Biochemist: The target is the molybdopterin synthase sulfur carrier subunit from Hoyosella rhizosphaerae.

Target sequence: MRLVDDVTVTVRFFAAACRAAGAAEELVTVSEGTLLGELVDSLSVRSDELSRVLSRCQFLVDEEAVSNHDVVLRPGCTVDALPPFAGG

Starting nanobody: QVQLVESGGGLVQAGGSLRLSCAASGYFSGINFLGWFRQAPGKEREGVAAMMISVDLTLYADSVKGRFTISRDKGKNTVYLQMDSLKPEDTATYYCAAIKLSPAFWEALHWGQGTQVTVSS

Backbone model:
Amino acid sequence: MRLVDDVTVTVRFFAAACRAAGAAEELVTVSEGTLLGELVDSLSVRSDELSRVLSRCQFLVDEEAVSNHDVVLRPGCTVDALPPFAGG
Amino acid sequence: QVQLVESGGGLVQAGGSLRLSCAASGYFSGINFLGWFRQAPGKEREGVAAMMISVDLTLYADSVKGRFTISRDKGKNTVYLQMDSLKPEDTATYYCAAIKLSPAFWEALHWGQGTQVTVSS
């Protein structure tokens, strides 16, 4: 069994996602090779509200739009959660 | 300083289409999105659609998704809102806005004067 290194990523929550997460920004530790979708799933466990909001978000990884959640998270990358455009 | 001028509003029957234009001029310091808000009489101003300046990313309110399309001319400071399958509920004054991405809220820093859209049944 191979041990994998930990990777630290920054997650920034905007608008409704910020309110649901209770924070604008968090440092999150994940295993090397973790996909964006796996990170989103782990965050979604925190609460039903956060899960619902994140399911509707679009995401940026290092300020680039991503079309799917199969992106591998690189050490030190930033993930932005952008909910639908609405008042609030 | 940013100046925003809307045009293209008017009267249209339900099911019809309109295309709004927003001519933007000035300096875009601190702005992440150009987009559209609307306000119907007796209601609060609400977000409609926004387009990120730096990357090809567009955001929509759930109520207009699939019916409205935001776009812009490459190399020009003009943003468009194509509004299809219009409903009487879309009747409002539509405002172009320059928007800063804030942690808690979308923050419109600059507004146009607005253009009226009226959808008759």

Structural biologist: All the structures and binding effects we discuss are predicted by computation, not measured in a laboratory.

Biochemist: Numbering each chain sequentially, what does S102→G in the binder's CDR3 do?

Structural biologist: Computed binding is about the same, so the starting design stays. Serine and glycine both only graze target F14 and A15, suggesting that this side chain contributes little.

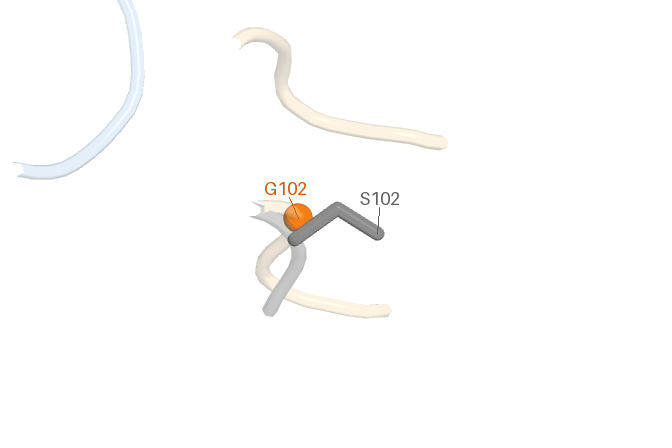
S102→G, with old side chains gray and new ones orange; target residues, blue in close-ups, are too distant to appear here. Throughout, dashed lines are the polar contacts of just the one model drawn; the discussion ignores those that don't recur across predictions.

Biochemist: What about L59→N/P103→V, in CDR2 and CDR3?

Structural biologist: That is a predicted loss. Binder L59 lightly touched target Q58, P83 and F85, while P103 rested against target A24 and shared a backbone hydrogen bond with A15. The variant has no reliable placement on the target, so I cannot blame either substitution.

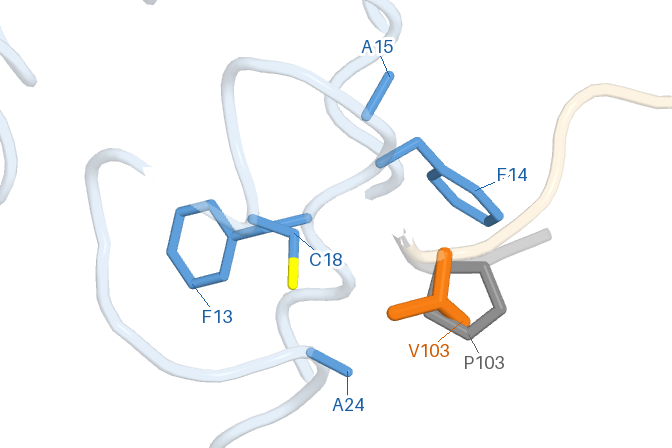
P103→V with target F13, F14, A15, C18 and A24.

Biochemist: And A50→L in CDR2?

Structural biologist: Computed binding goes down. The alanine sat against target F85. Leucine may crowd that ring, although the variant's binding geometry is too uncertain to show it.

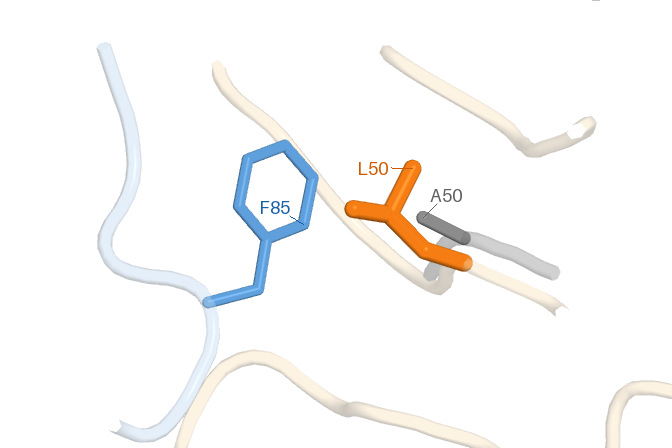
A50→L with target F85.

Biochemist: How does V55→P/L57→I/L101→H/F105→L fare, across CDR2 and CDR3?

Structural biologist: It is predicted to bind more weakly. Binder L57 covered target L60 and L82, and binder L101 met target F14 and L82; the other two positions were peripheral. Reshaping one leucine and making the other polar might disturb this hydrophobic patch, but no dependable complex emerges.

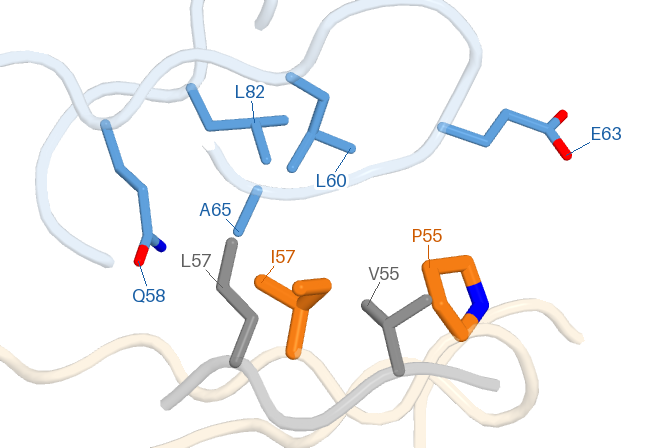
L57→I and V55→P with target Q58, L60, E63, A65 and L82.

Biochemist: What happens with I99→G/P103→I in CDR3?

Structural biologist: The pair is computed to be unfavorable. Glycine removes a side chain that lay against target F85, and both substitutions could loosen the loop. With the docking unresolved, those remain inferences.

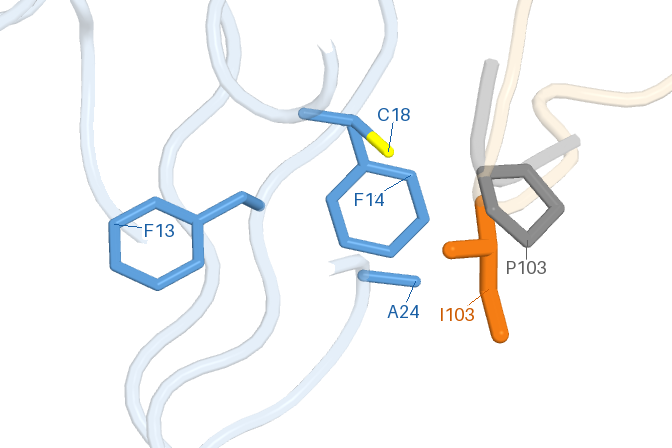
P103→I with target F13, F14, C18 and A24.

Biochemist: And F105→E/W106→F, further along CDR3?

Structural biologist: A large predicted gain makes this the best design so far. Binder F106 keeps tryptophan's contacts with target A15 and F85 and adds P83, while the binder's framework F37 now meets target G87. Binder position 105 stays peripheral. The smaller ring may fit this target loop better, though the pair shares the credit.

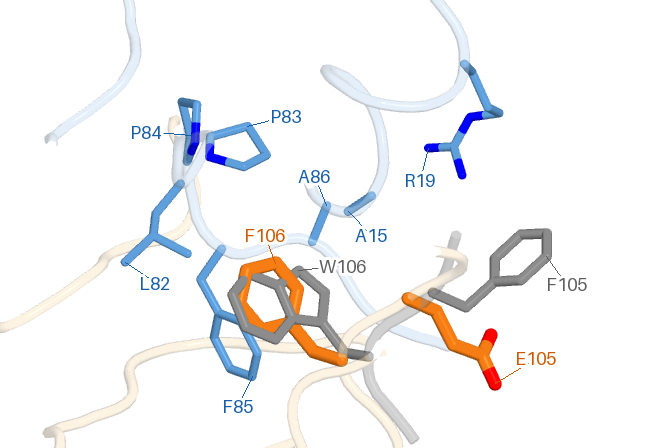
W106→F and F105→E with target A15, R19 and L82 through A86.

Biochemist: On that background, what does I99→T do?

Structural biologist: Computed binding goes down sharply, and the binder no longer has a clear placement. Isoleucine offered a hydrocarbon surface to target F85; the smaller, polar threonine probably suits that ring poorly.

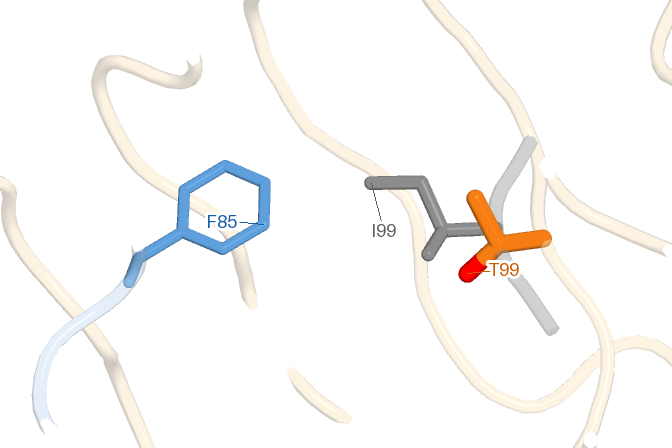
I99→T with target F85, the variant superimposed on the earlier design's pose.

Biochemist: What about reversing a charge with E105→R?

Structural biologist: Predicted binding hardly changes, so glutamate stays. Either residue just brushes target A15. This suggests that the earlier gain did not depend on a negative charge here.

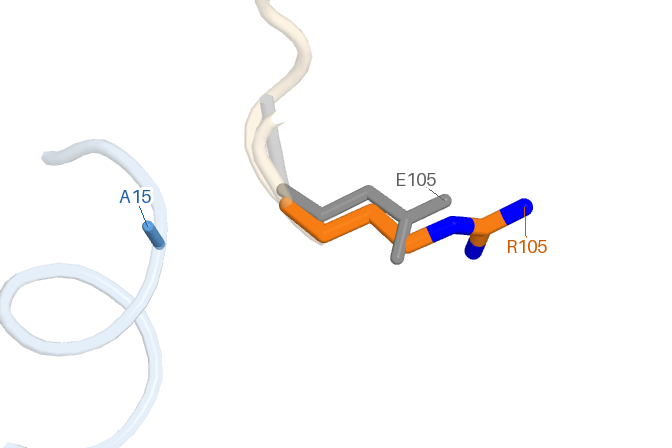
E105→R with target A15.

Biochemist: How does L101→M/S102→D/A104→R/E105→Y compare?

Structural biologist: It is a predicted loss. Binder M101 preserves the packing against target F14 and L82, and positions 102 and 105 remain marginal. Binder R104, however, lacks the backbone hydrogen bond that alanine made to target R19. Placing one arginine near another may be unhelpful, but that substitution is not isolated.

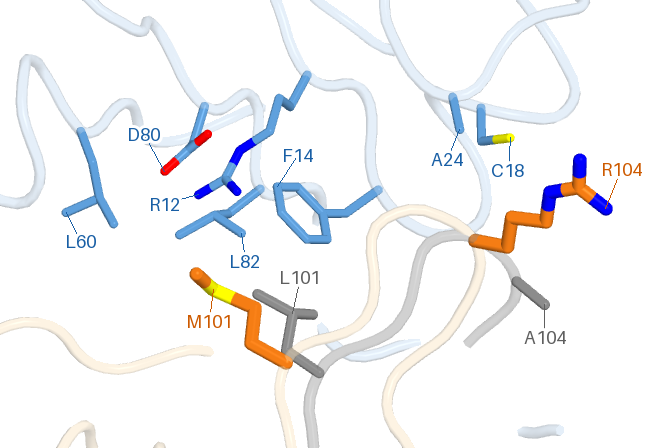
L101→M and A104→R with target residues including F14, C18, A24 and L82.

Biochemist: And T58→P in CDR2?

Structural biologist: Computed binding goes up, and this becomes the best design so far. The backbone hydrogen bond to target Q58 survives, yet binder L57 loses its packing against target L60 and L82, as does binder L59 against target F85. The contacts do not explain the gain; proline may stiffen the backbone in a useful shape.

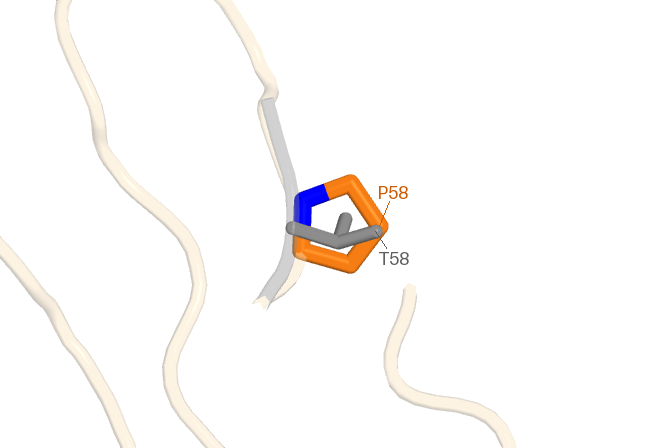
T58→P, with no target residue near enough to be drawn.

Biochemist: What comes of S102→K/P103→L?

Structural biologist: The variant is predicted to bind far more weakly. Binder L103 retains proline's contacts with target A15 and A24, but K102 gives up serine's light touch on the target. Binder F106 also loses target P83, and binder L59 trades target Q58 for F85. The pair may shift how the whole binder sits.

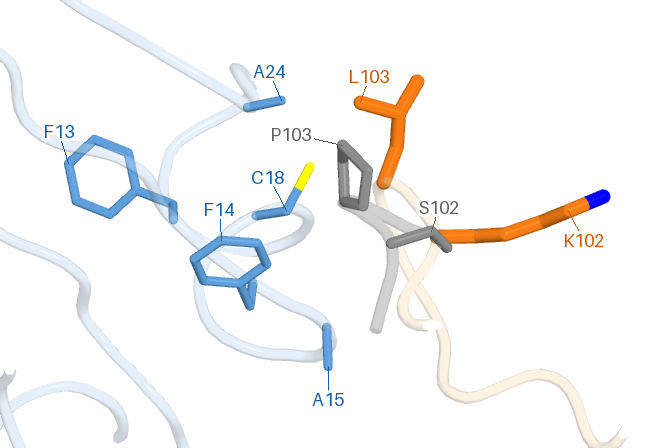
P103→L and S102→K with target F13, F14, A15, C18 and A24.

Biochemist: What does M52→L do in CDR2?

Structural biologist: It is computed to be roughly neutral, and methionine is kept. Both side chains lie against target L60, which seems to accept either hydrophobic partner.

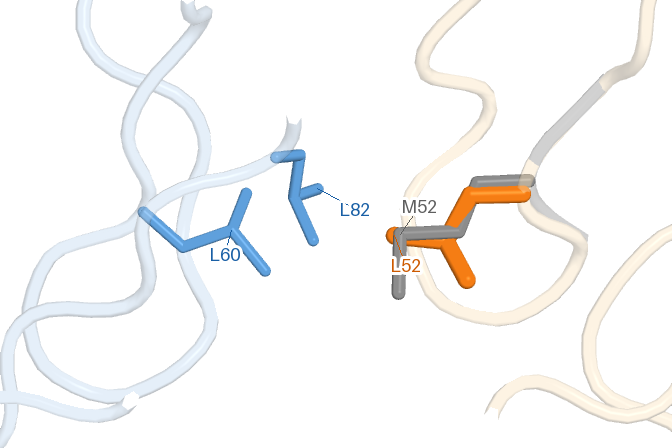
M52→L with target L60 and L82.

Biochemist: And F106→M?

Structural biologist: That brings a large predicted loss. Phenylalanine bridged target A15, P83 and F85, whereas methionine holds only F85. Hydrophobicity alone appears insufficient: a flat, rigid ring probably spans these residues better than a flexible chain.

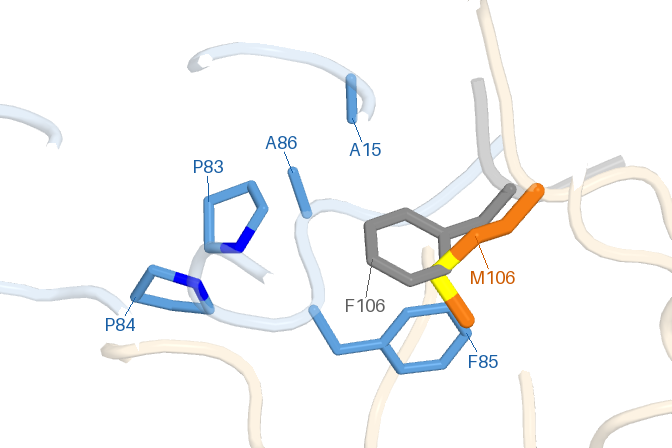
F106→M with target A15 and P83 through A86.

Biochemist: How about A50→M/M52→Y?

Structural biologist: Computed binding goes down. Binder M50 still meets target F85, and Y52 reaches target L82 as well as L60, but binder L59 loses its packing against target Q58. Added bulk may displace neighbors, which would fit the earlier leucine result at 50, though tyrosine could also be responsible.

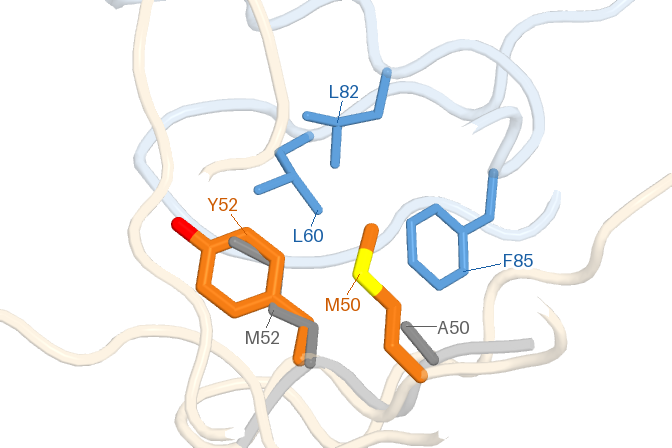
M52→Y and A50→M with target L60, L82 and F85.

Biochemist: What is the result of A104→G/F106→W?

Structural biologist: It is computed to be strongly unfavorable. Binder position 104 loses its hydrogen bond to target R19 and takes over the backbone bond to target A15 from binder P103. Tryptophan keeps target P83 and F85 but exchanges A15 for L82. Together they appear to reseat CDR3.

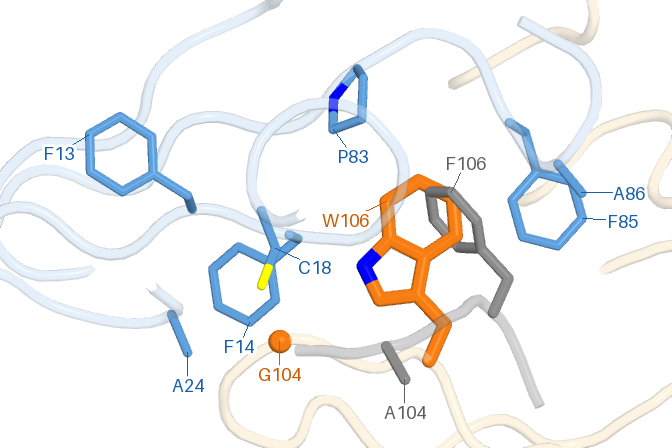
F106→W and A104→G with target residues including F14, C18, P83 and F85.

Biochemist: And N32→D/K100→R/S102→T/A104→L, in CDR1 and CDR3?

Structural biologist: This variant is predicted to bind more tightly and becomes the best design so far. Binder positions 32 and 100 make no lasting target contact before or after. T102 still skims target F14 and A15, and L104 keeps the backbone bond to target R19. Binder L59 regains its packing against target F85, so the benefit may be indirect, with no single substitution to credit.

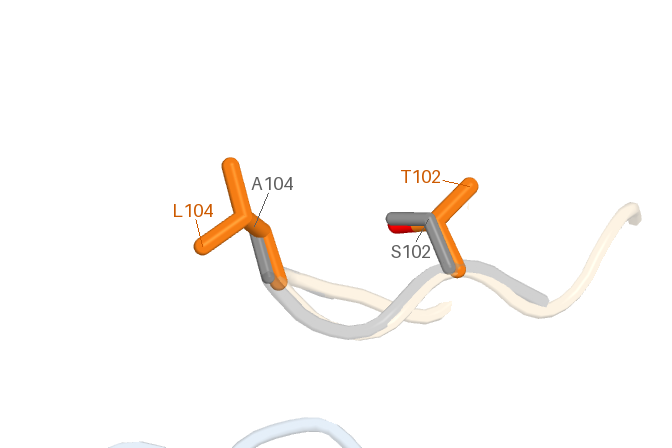
A104→L and S102→T, with no target residue near enough to be drawn.

Biochemist: What does P103→S/F106→W do from there?

Structural biologist: It gives a predicted loss. Serine preserves proline's contacts, tryptophan adds target A86, and binder T102 gains a backbone bond to target A15. Binder L59, though, loses its packing against target F85. The larger ring or a looser loop may cost more than the new contacts return.

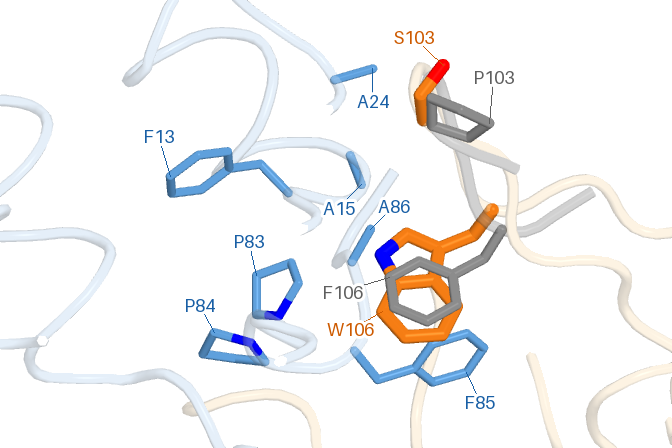
F106→W and P103→S with target F13, A15, A24 and P83 through A86.

Biochemist: And I53→L/I99→V/E107→L/A108→P, in CDR2 and CDR3?

Structural biologist: Computed binding stays about level, so these are not carried forward. Binder positions 53, 107 and 108 have no persistent target contact in either form. V99 touches target F85 more lightly than isoleucine did. Valine is similar in size to threonine, so threonine's problem may have been polarity, although the backgrounds differ.

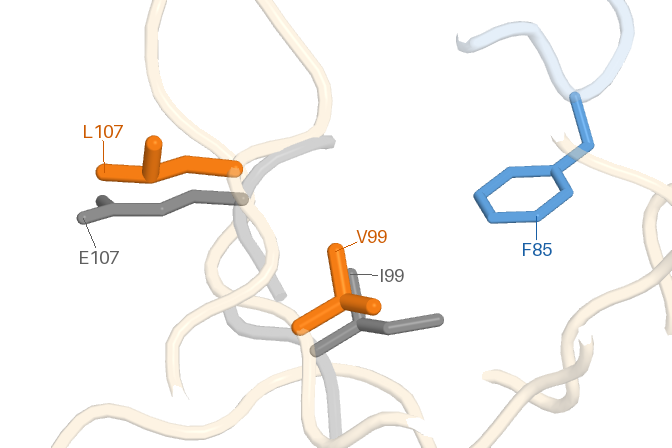
I99→V and E107→L with target F85.

Biochemist: Which design comes out best overall?

Structural biologist: The one carrying N32→D/T58→P/K100→R/S102→T/A104→L/F105→E/W106→F. It is predicted to bind far more tightly than the start, and its interface is modelled with confidence.

Final sequence: QVQLVESGGGLVQAGGSLRLSCAASGYFSGIDFLGWFRQAPGKEREGVAAMMISVDLPLYADSVKGRFTISRDKGKNTVYLQMDSLKPEDTATYYCAAIRLTPLEFEALHWGQGTQVTVSS

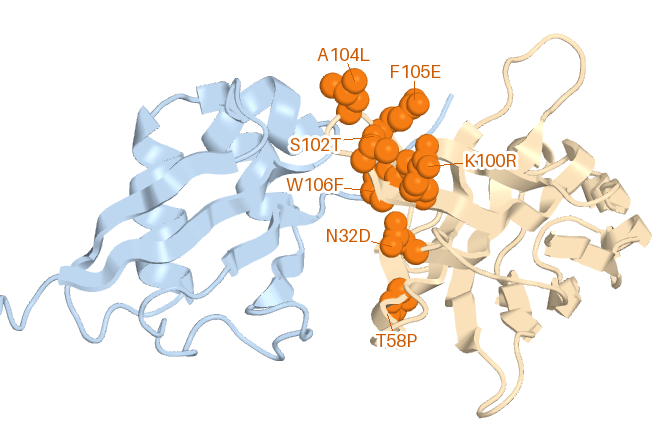
The final complex, with the target pale blue, the binder pale orange and side chains that differ from the start as orange spheres.

Biochemist: So what does this target want from a binder?

Structural biologist: The predictions favor a hydrophobic cradle around target F85, built from binder F37, A50, L59, I99 and F106. They prefer a small residue at 50, a nonpolar branched one at 99, and phenylalanine at 106, where it also reaches target A15 and P83. Nearby, binder methionine or leucine at 52 covers target L60, and binder L101 covers target F14.

Hydrogen bonds involving the backbone tie binder G47, P58, Y60, P103 and L104 to target G87, Q58, F85, A15 and R19, respectively, and binder D62 forms a salt bridge with target R56. In the binder, proline is favored at 58 and seems worth keeping at 103, although it is only ever replaced alongside other substitutions. Position 105 accepts either charge.

The predictions argue against bulk at binder position 50, threonine at 99 and methionine at 106, and less directly against tryptophan at 106, charge at 102, and glycine or arginine at 104.